Student: A histidine sits between two cysteines in the sequence of this site on the copper chaperone CopZ. How does the starting antibody Fv meet it?

Target: MEQKTLQVEGMSCQHCVKAVETSVGELDGVSAVHVNLEAGKVDVSFDADKVSVKDIADAIEDQGYDVAK

Starting antibody: VH: EVQLVQSGAEVKKPGSSVKVSCKASGYTKTNQFMSWVRQAPGQGLEWMGEIHIKFGLTYYAQKFQGRVTITADESTSTAYMELSSLRSEDTAVYYCARLDPGAYFIAYWGQGTLVTVSS VL: NFMLTQPHSVSESPGKTVTISCTRSSGSIGGSYVQWYQQRPGSAPTTVIYRGDERFSGVPDRFSGSIDSSSNSASLTISGLKTEDEADYYCQSSDDESDELVFGGGTKLTVL

Tutor: Every structure and outcome here is a computational prediction, and none comes from an assay. That residue is target His15, numbering each chain sequentially rather than by an antibody scheme. Heavy-chain Phe33, Tyr59 and Tyr104 and light-chain Asp99 surround it. It makes hydrogen bonds with heavy-chain Glu50 and Tyr104 and light-chain Ser98 and Asp99.

Student: What happens with light-chain Asp99 to His?

Tutor: Predicted binding is much weaker. The aspartate lies against target Cys13, Gln14 and His15 and hydrogen-bonds to the backbone of the latter two. With histidine, no reliable pose emerges. A carboxylate suits backbone NH groups at the start of a helix, and histidine is probably a poor substitute.

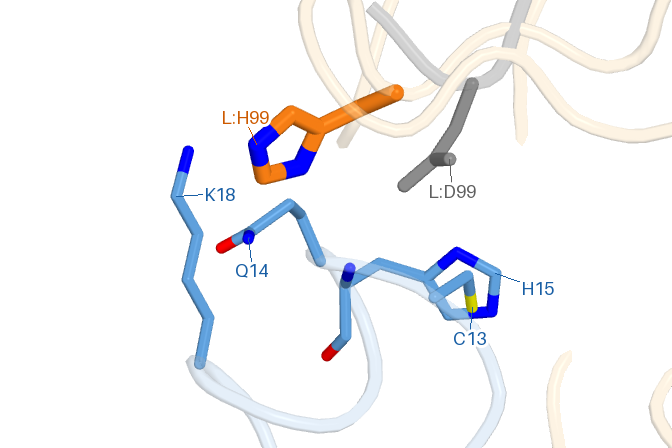
Light-chain Asp99 to His near target Cys13, Gln14 and His15, with the old side chain gray, the new one orange and target residues blue. Here and below, any dashes link polar atoms that lie close in one sampled model; the text goes by what most predictions agree on, which may be fewer bonds.

Student: And heavy-chain Tyr59 to Ser?

Tutor: It scores far below the starting design. This CDR-H2 tyrosine rests against target His15, and the variant cannot be placed with confidence. Serine is probably too small to replace the ring.

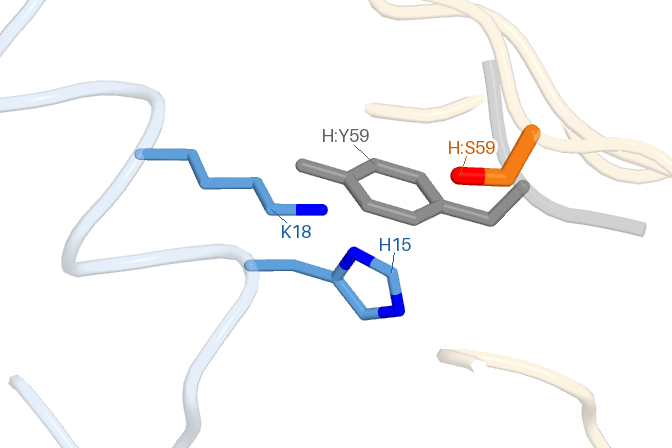
Heavy-chain Tyr59 to Ser, with target His15 and Lys18.

Student: What about heavy-chain Glu50 to Gln?

Tutor: That is expected to reduce affinity. The glutamate hydrogen-bonds to target His15, while glutamine leaves the pose uncertain. Their shapes are similar, which suggests that the negative charge matters.

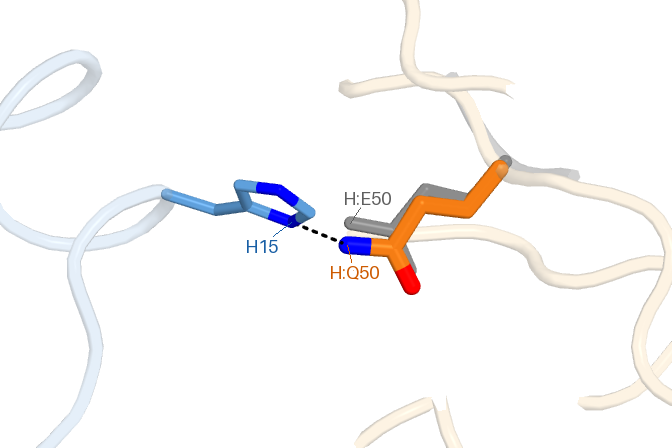
Heavy-chain Glu50 to Gln beside target His15.

Student: How does heavy-chain Leu57 to Thr fare?

Tutor: The modelled interface deteriorates sharply. Leucine lies along target Lys18, and threonine gives no dependable pose. Lysine has a long hydrocarbon stem, which a shorter, more polar neighbour may cover poorly.

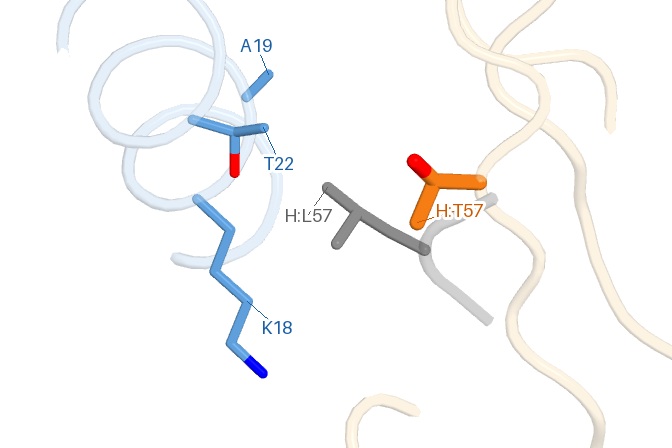
Heavy-chain Leu57 to Thr, with target Lys18, Ala19 and Thr22.

Student: Suppose heavy-chain Lys29 to His comes with heavy-chain Leu57 to Val?

Tutor: The pair scores below the starting design. Lys29 has no consistent target contact, Leu57 meets target Lys18, and the new pose is unresolved. Losing leucine's reach would fit both valine and threonine, but this round cannot separate its two changes.

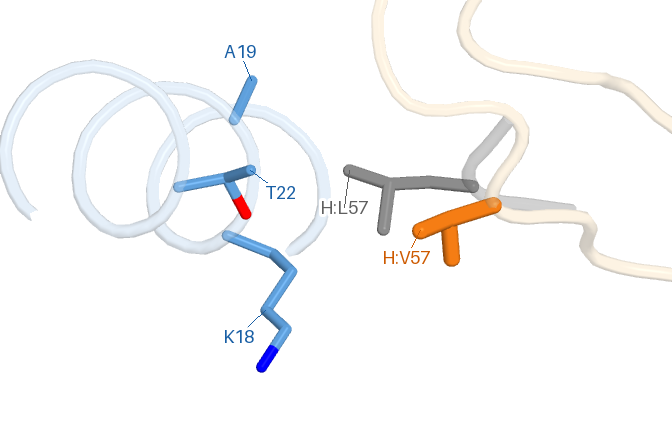
Heavy-chain Leu57 to Val, laid onto the earlier design's pose near target Lys18, Ala19 and Thr22.

Student: What does heavy-chain Ala103 to Met do?

Tutor: It is predicted to be harmless, without earning a place in the design. Alanine grazes target Ser12, and methionine only brushes Gly10 and Ser12, so the extra length adds little. The backbone hydrogen bond from heavy-chain Gly102 to target Ser12 disappears at no evident net cost.

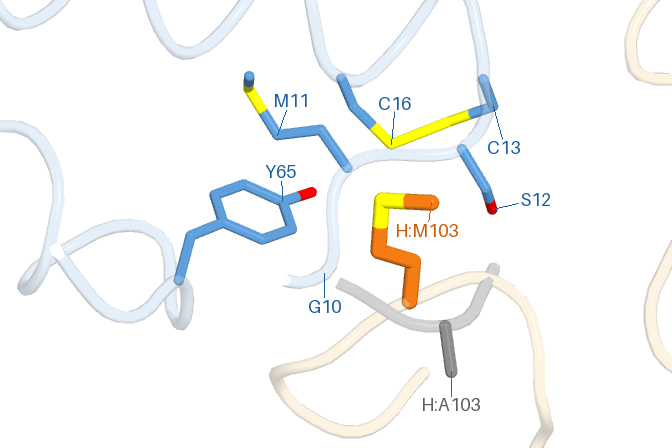
Heavy-chain Ala103 to Met, with target Gly10, Met11 and Ser12.

Student: And heavy-chain Tyr104 to Thr?

Tutor: Predicted binding is about the same, so tyrosine stays. It contacts target Cys13 and His15 and hydrogen-bonds to the histidine. Threonine sits against target Ser12 and Cys13 instead, while light-chain Tyr33 also reaches Ser12. These gains may offset the losses.

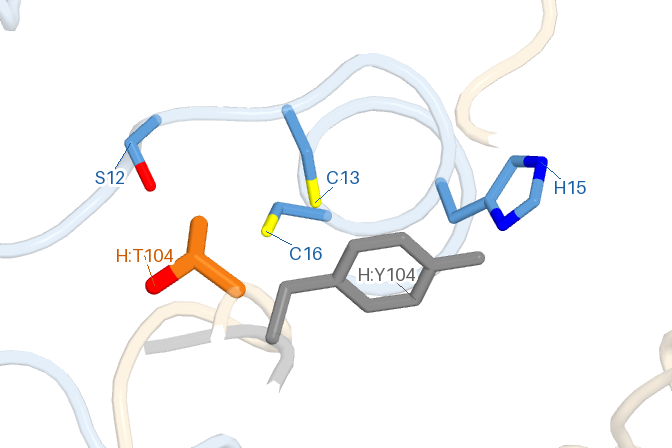
Heavy-chain Tyr104 to Thr among target Ser12, Cys13, His15 and Cys16.

Student: What of heavy-chain Tyr59 to Asn together with heavy-chain Tyr104 to Arg?

Tutor: The combination is predicted to be harmful. Both rings touch target His15, and without them the pose is unreliable. The earlier serine result makes position 59 a suspect, though arginine could contribute too.

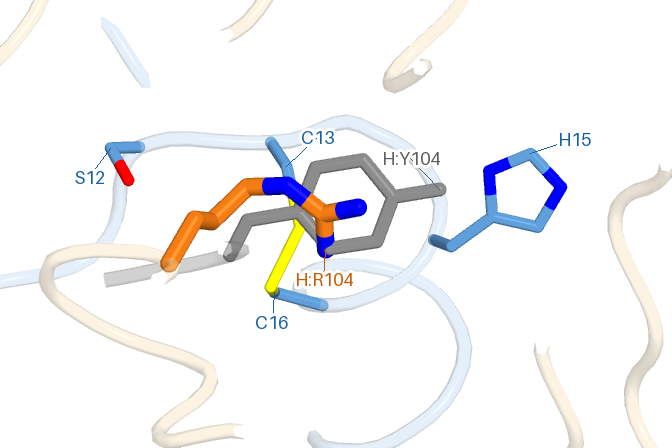
Heavy-chain Tyr104 to Arg, with target Ser12, Cys13, His15 and Cys16.

Student: How about light-chain Glu97 to Ser?

Tutor: It scores level with the starting design, which remains the current lead. Either residue only skims target Gln14, so the charge seems unimportant here. Light-chain Tyr33 gains contact with target Ser12, to no clear benefit.

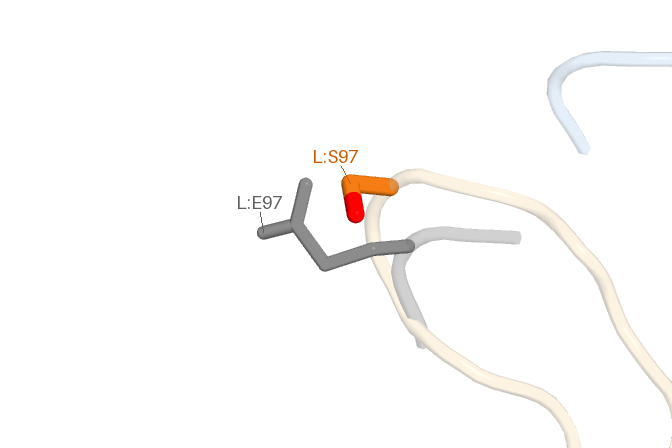
Light-chain Glu97 to Ser, with no target residue near enough to draw.

Student: What comes of heavy-chain Gly102 to Phe?

Tutor: The modelled interface improves, and this becomes the current lead. Glycine offers a backbone hydrogen bond to target Ser12, whereas phenylalanine lies against Glu9 and Gly10 in the target's loop. The ring probably helps by covering surface that glycine cannot reach.

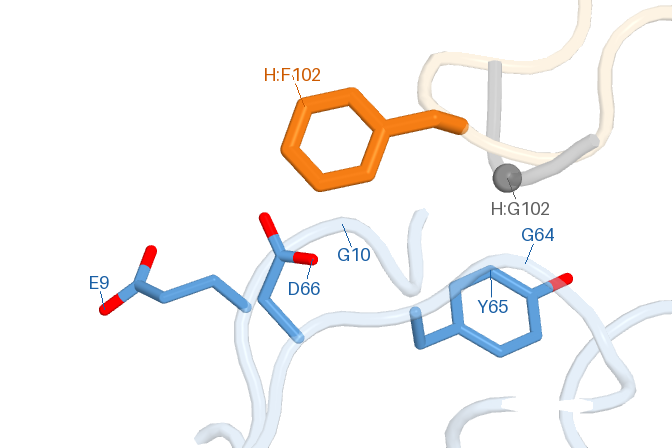
Heavy-chain Gly102 to Phe near target Glu9, Gly10 and Asp66.

Student: From there, what about heavy-chain Asn31 to Glu?

Tutor: Predicted binding is weaker. In the current lead, this CDR-H1 asparagine hydrogen-bonds to the backbone of target Asp62 and touches Asp62 and Gln63. Glutamate keeps no stable contact, perhaps because this acidic stretch repels it.

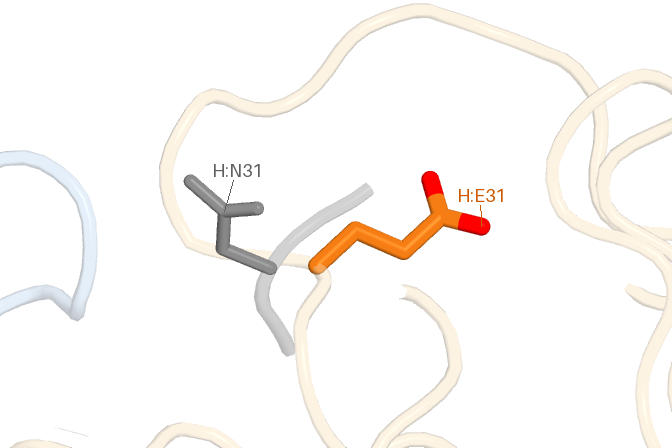
Heavy-chain Asn31 to Glu, with the old binder laid onto the new pose and no target residue near enough to draw.

Student: And heavy-chain Phe33 to Asp?

Tutor: That is expected to reduce affinity greatly. The phenyl ring presses against target His15, and aspartate yields no convincing pose. The histidine apparently needs a broad nonpolar face on this side, which a small acid cannot supply.

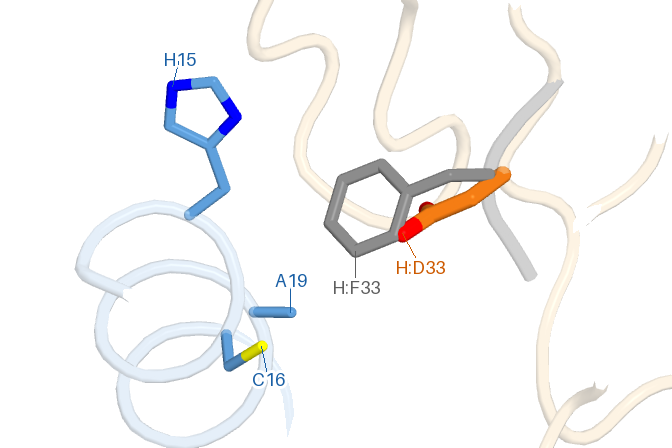
Heavy-chain Phe33 to Asp, laid onto the earlier design's pose beside target His15, Cys16 and Ala19.

Student: What happens with heavy-chain Ala103 to Ser?

Tutor: It scores far below the current lead. Alanine now shares a backbone-to-backbone hydrogen bond with target Gly10, and the serine variant has no trustworthy pose. Serine could make the same bond, so the contacts do not explain the drop. Methionine's tolerance predates heavy-chain Phe102, and the loop may now be more demanding.

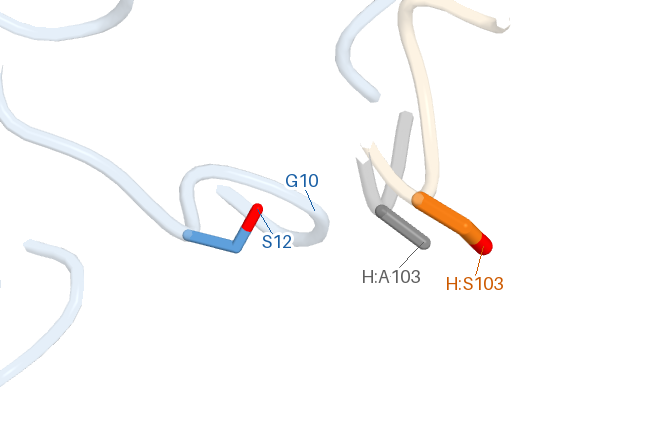
Heavy-chain Ala103 to Ser, with target Gly10 and Ser12.

Student: How does light-chain Ser94 to Leu fare?

Tutor: Predicted binding is stronger, and the change joins heavy-chain Phe102 in the current lead. Serine makes no lasting contact, while leucine reaches target Cys13, whose sulfur suits a nonpolar neighbour. That seems to outweigh light-chain Asp99 losing its contact with target Cys13 and its hydrogen bond to the His15 backbone.

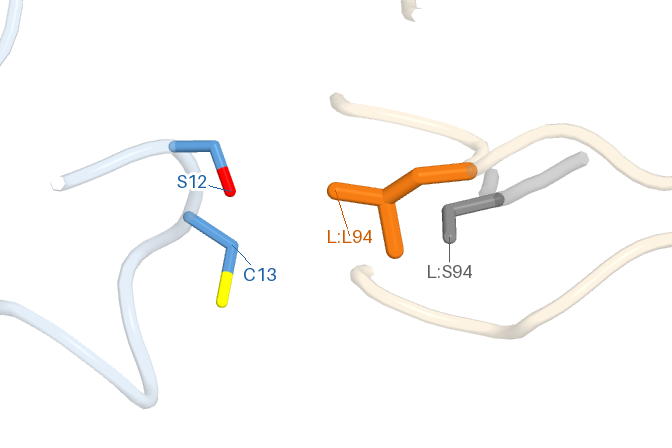
Light-chain Ser94 to Leu beside target Ser12 and Cys13.

Student: What about heavy-chain Phe55 to Leu?

Tutor: Expected affinity is essentially unchanged, and phenylalanine stays. Its ring spans target Thr22, Ser23, Glu26 and Gln63, whereas leucine covers Ala19 and Thr22. Gains elsewhere may compensate: heavy-chain Asn31 touches target Asp62 and hydrogen-bonds to Gln63, and heavy-chain Leu57 meets target Ala19.

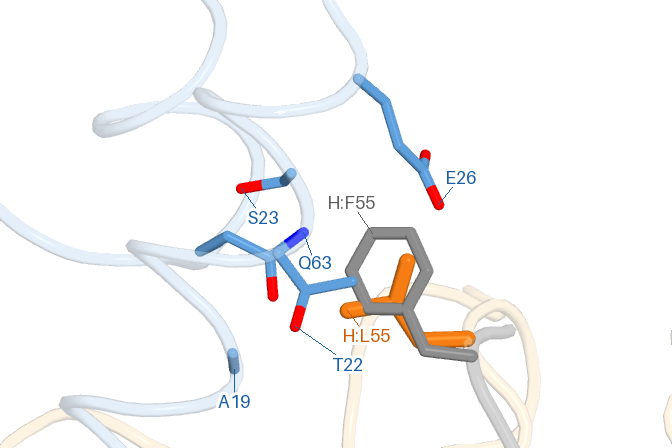
Heavy-chain Phe55 to Leu, with target Ala19, Thr22, Ser23, Glu26 and Gln63.

Student: And heavy-chain Phe55 to His with heavy-chain Ala103 to Asn?

Tutor: The modelled interface deteriorates badly. Phe55 rests on the target's helices and Ala103 bonds to target Gly10, but the variant has no well-defined pose. Both positions become more polar, which may be the trouble, though neither change is isolated.

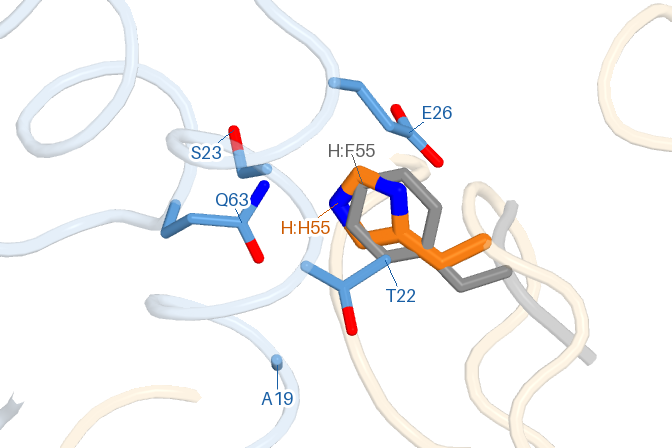
Heavy-chain Phe55 to His near target Thr22, Ser23, Glu26 and Gln63.

Student: What of heavy-chain Thr30 to Asn with heavy-chain Asn31 to Met?

Tutor: The pair is predicted to be helpful, and both are kept. Threonine touches target Asp62, while asparagine also reaches Gly64 and hydrogen-bonds to the Glu61 backbone. Position 31 has no persistent contact just before or after this round. The amide at position 30 is a plausible explanation, but the credit belongs to the pair.

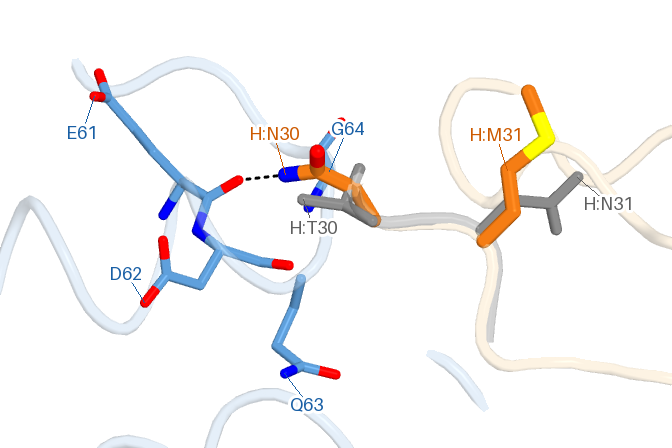
Heavy-chain Thr30 to Asn and Asn31 to Met, with target Glu61, Asp62, Gln63 and Gly64.

Student: Which design comes out best overall?

Tutor: The one combining heavy-chain Thr30 to Asn, Asn31 to Met and Gly102 to Phe with light-chain Ser94 to Leu. It scores far above the start, and its interface is predicted with confidence.

Final antibody: VH: EVQLVQSGAEVKKPGSSVKVSCKASGYTKNMQFMSWVRQAPGQGLEWMGEIHIKFGLTYYAQKFQGRVTITADESTSTAYMELSSLRSEDTAVYYCARLDPFAYFIAYWGQGTLVTVSS VL: NFMLTQPHSVSESPGKTVTISCTRSSGSIGGSYVQWYQQRPGSAPTTVIYRGDERFSGVPDRFSGSIDSSSNSASLTISGLKTEDEADYYCQSLDDESDELVFGGGTKLTVL

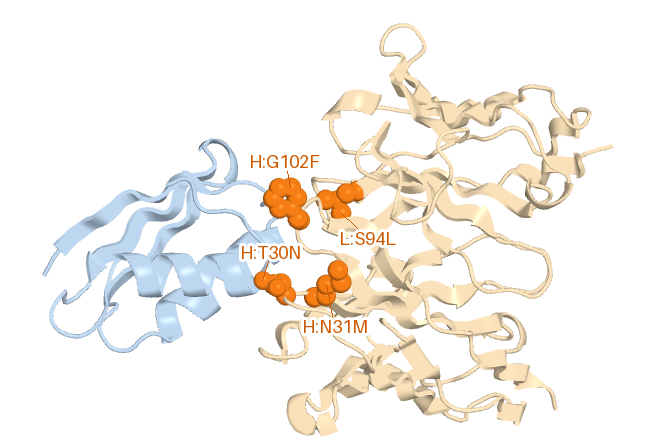
The final complex, with the target pale blue, the binder pale orange and side chains that differ from the start as orange spheres.

Student: So what does this target want from a binder?

Tutor: The predictions favor enclosing target His15 with aromatic rings at heavy-chain 33 and 59 and carboxylates at heavy-chain 50 and light-chain 99. Heavy-chain Tyr104 joins them, although threonine is tolerated. Along the helices, they favor leucine at heavy-chain 57 against target Lys18 and phenylalanine or leucine at heavy-chain 55, with heavy-chain His52 hydrogen-bonding to target Gln63.

The predicted gains lie around that core. Heavy-chain Phe102 covers target Glu9, Gly10 and Asp66, and heavy-chain Asn30, introduced with Met31, reaches the target's Glu61 backbone. Leucine is favored at light-chain 94, though its contact with target Cys13 is not evident in the final model.

The predictions argue against small polar replacements for the rings at heavy-chain 33 and 59, removing either carboxylate, or shortening heavy-chain Leu57. They also disfavor an acid at heavy-chain 31 and, once Phe102 is present, a polar side chain at heavy-chain 103.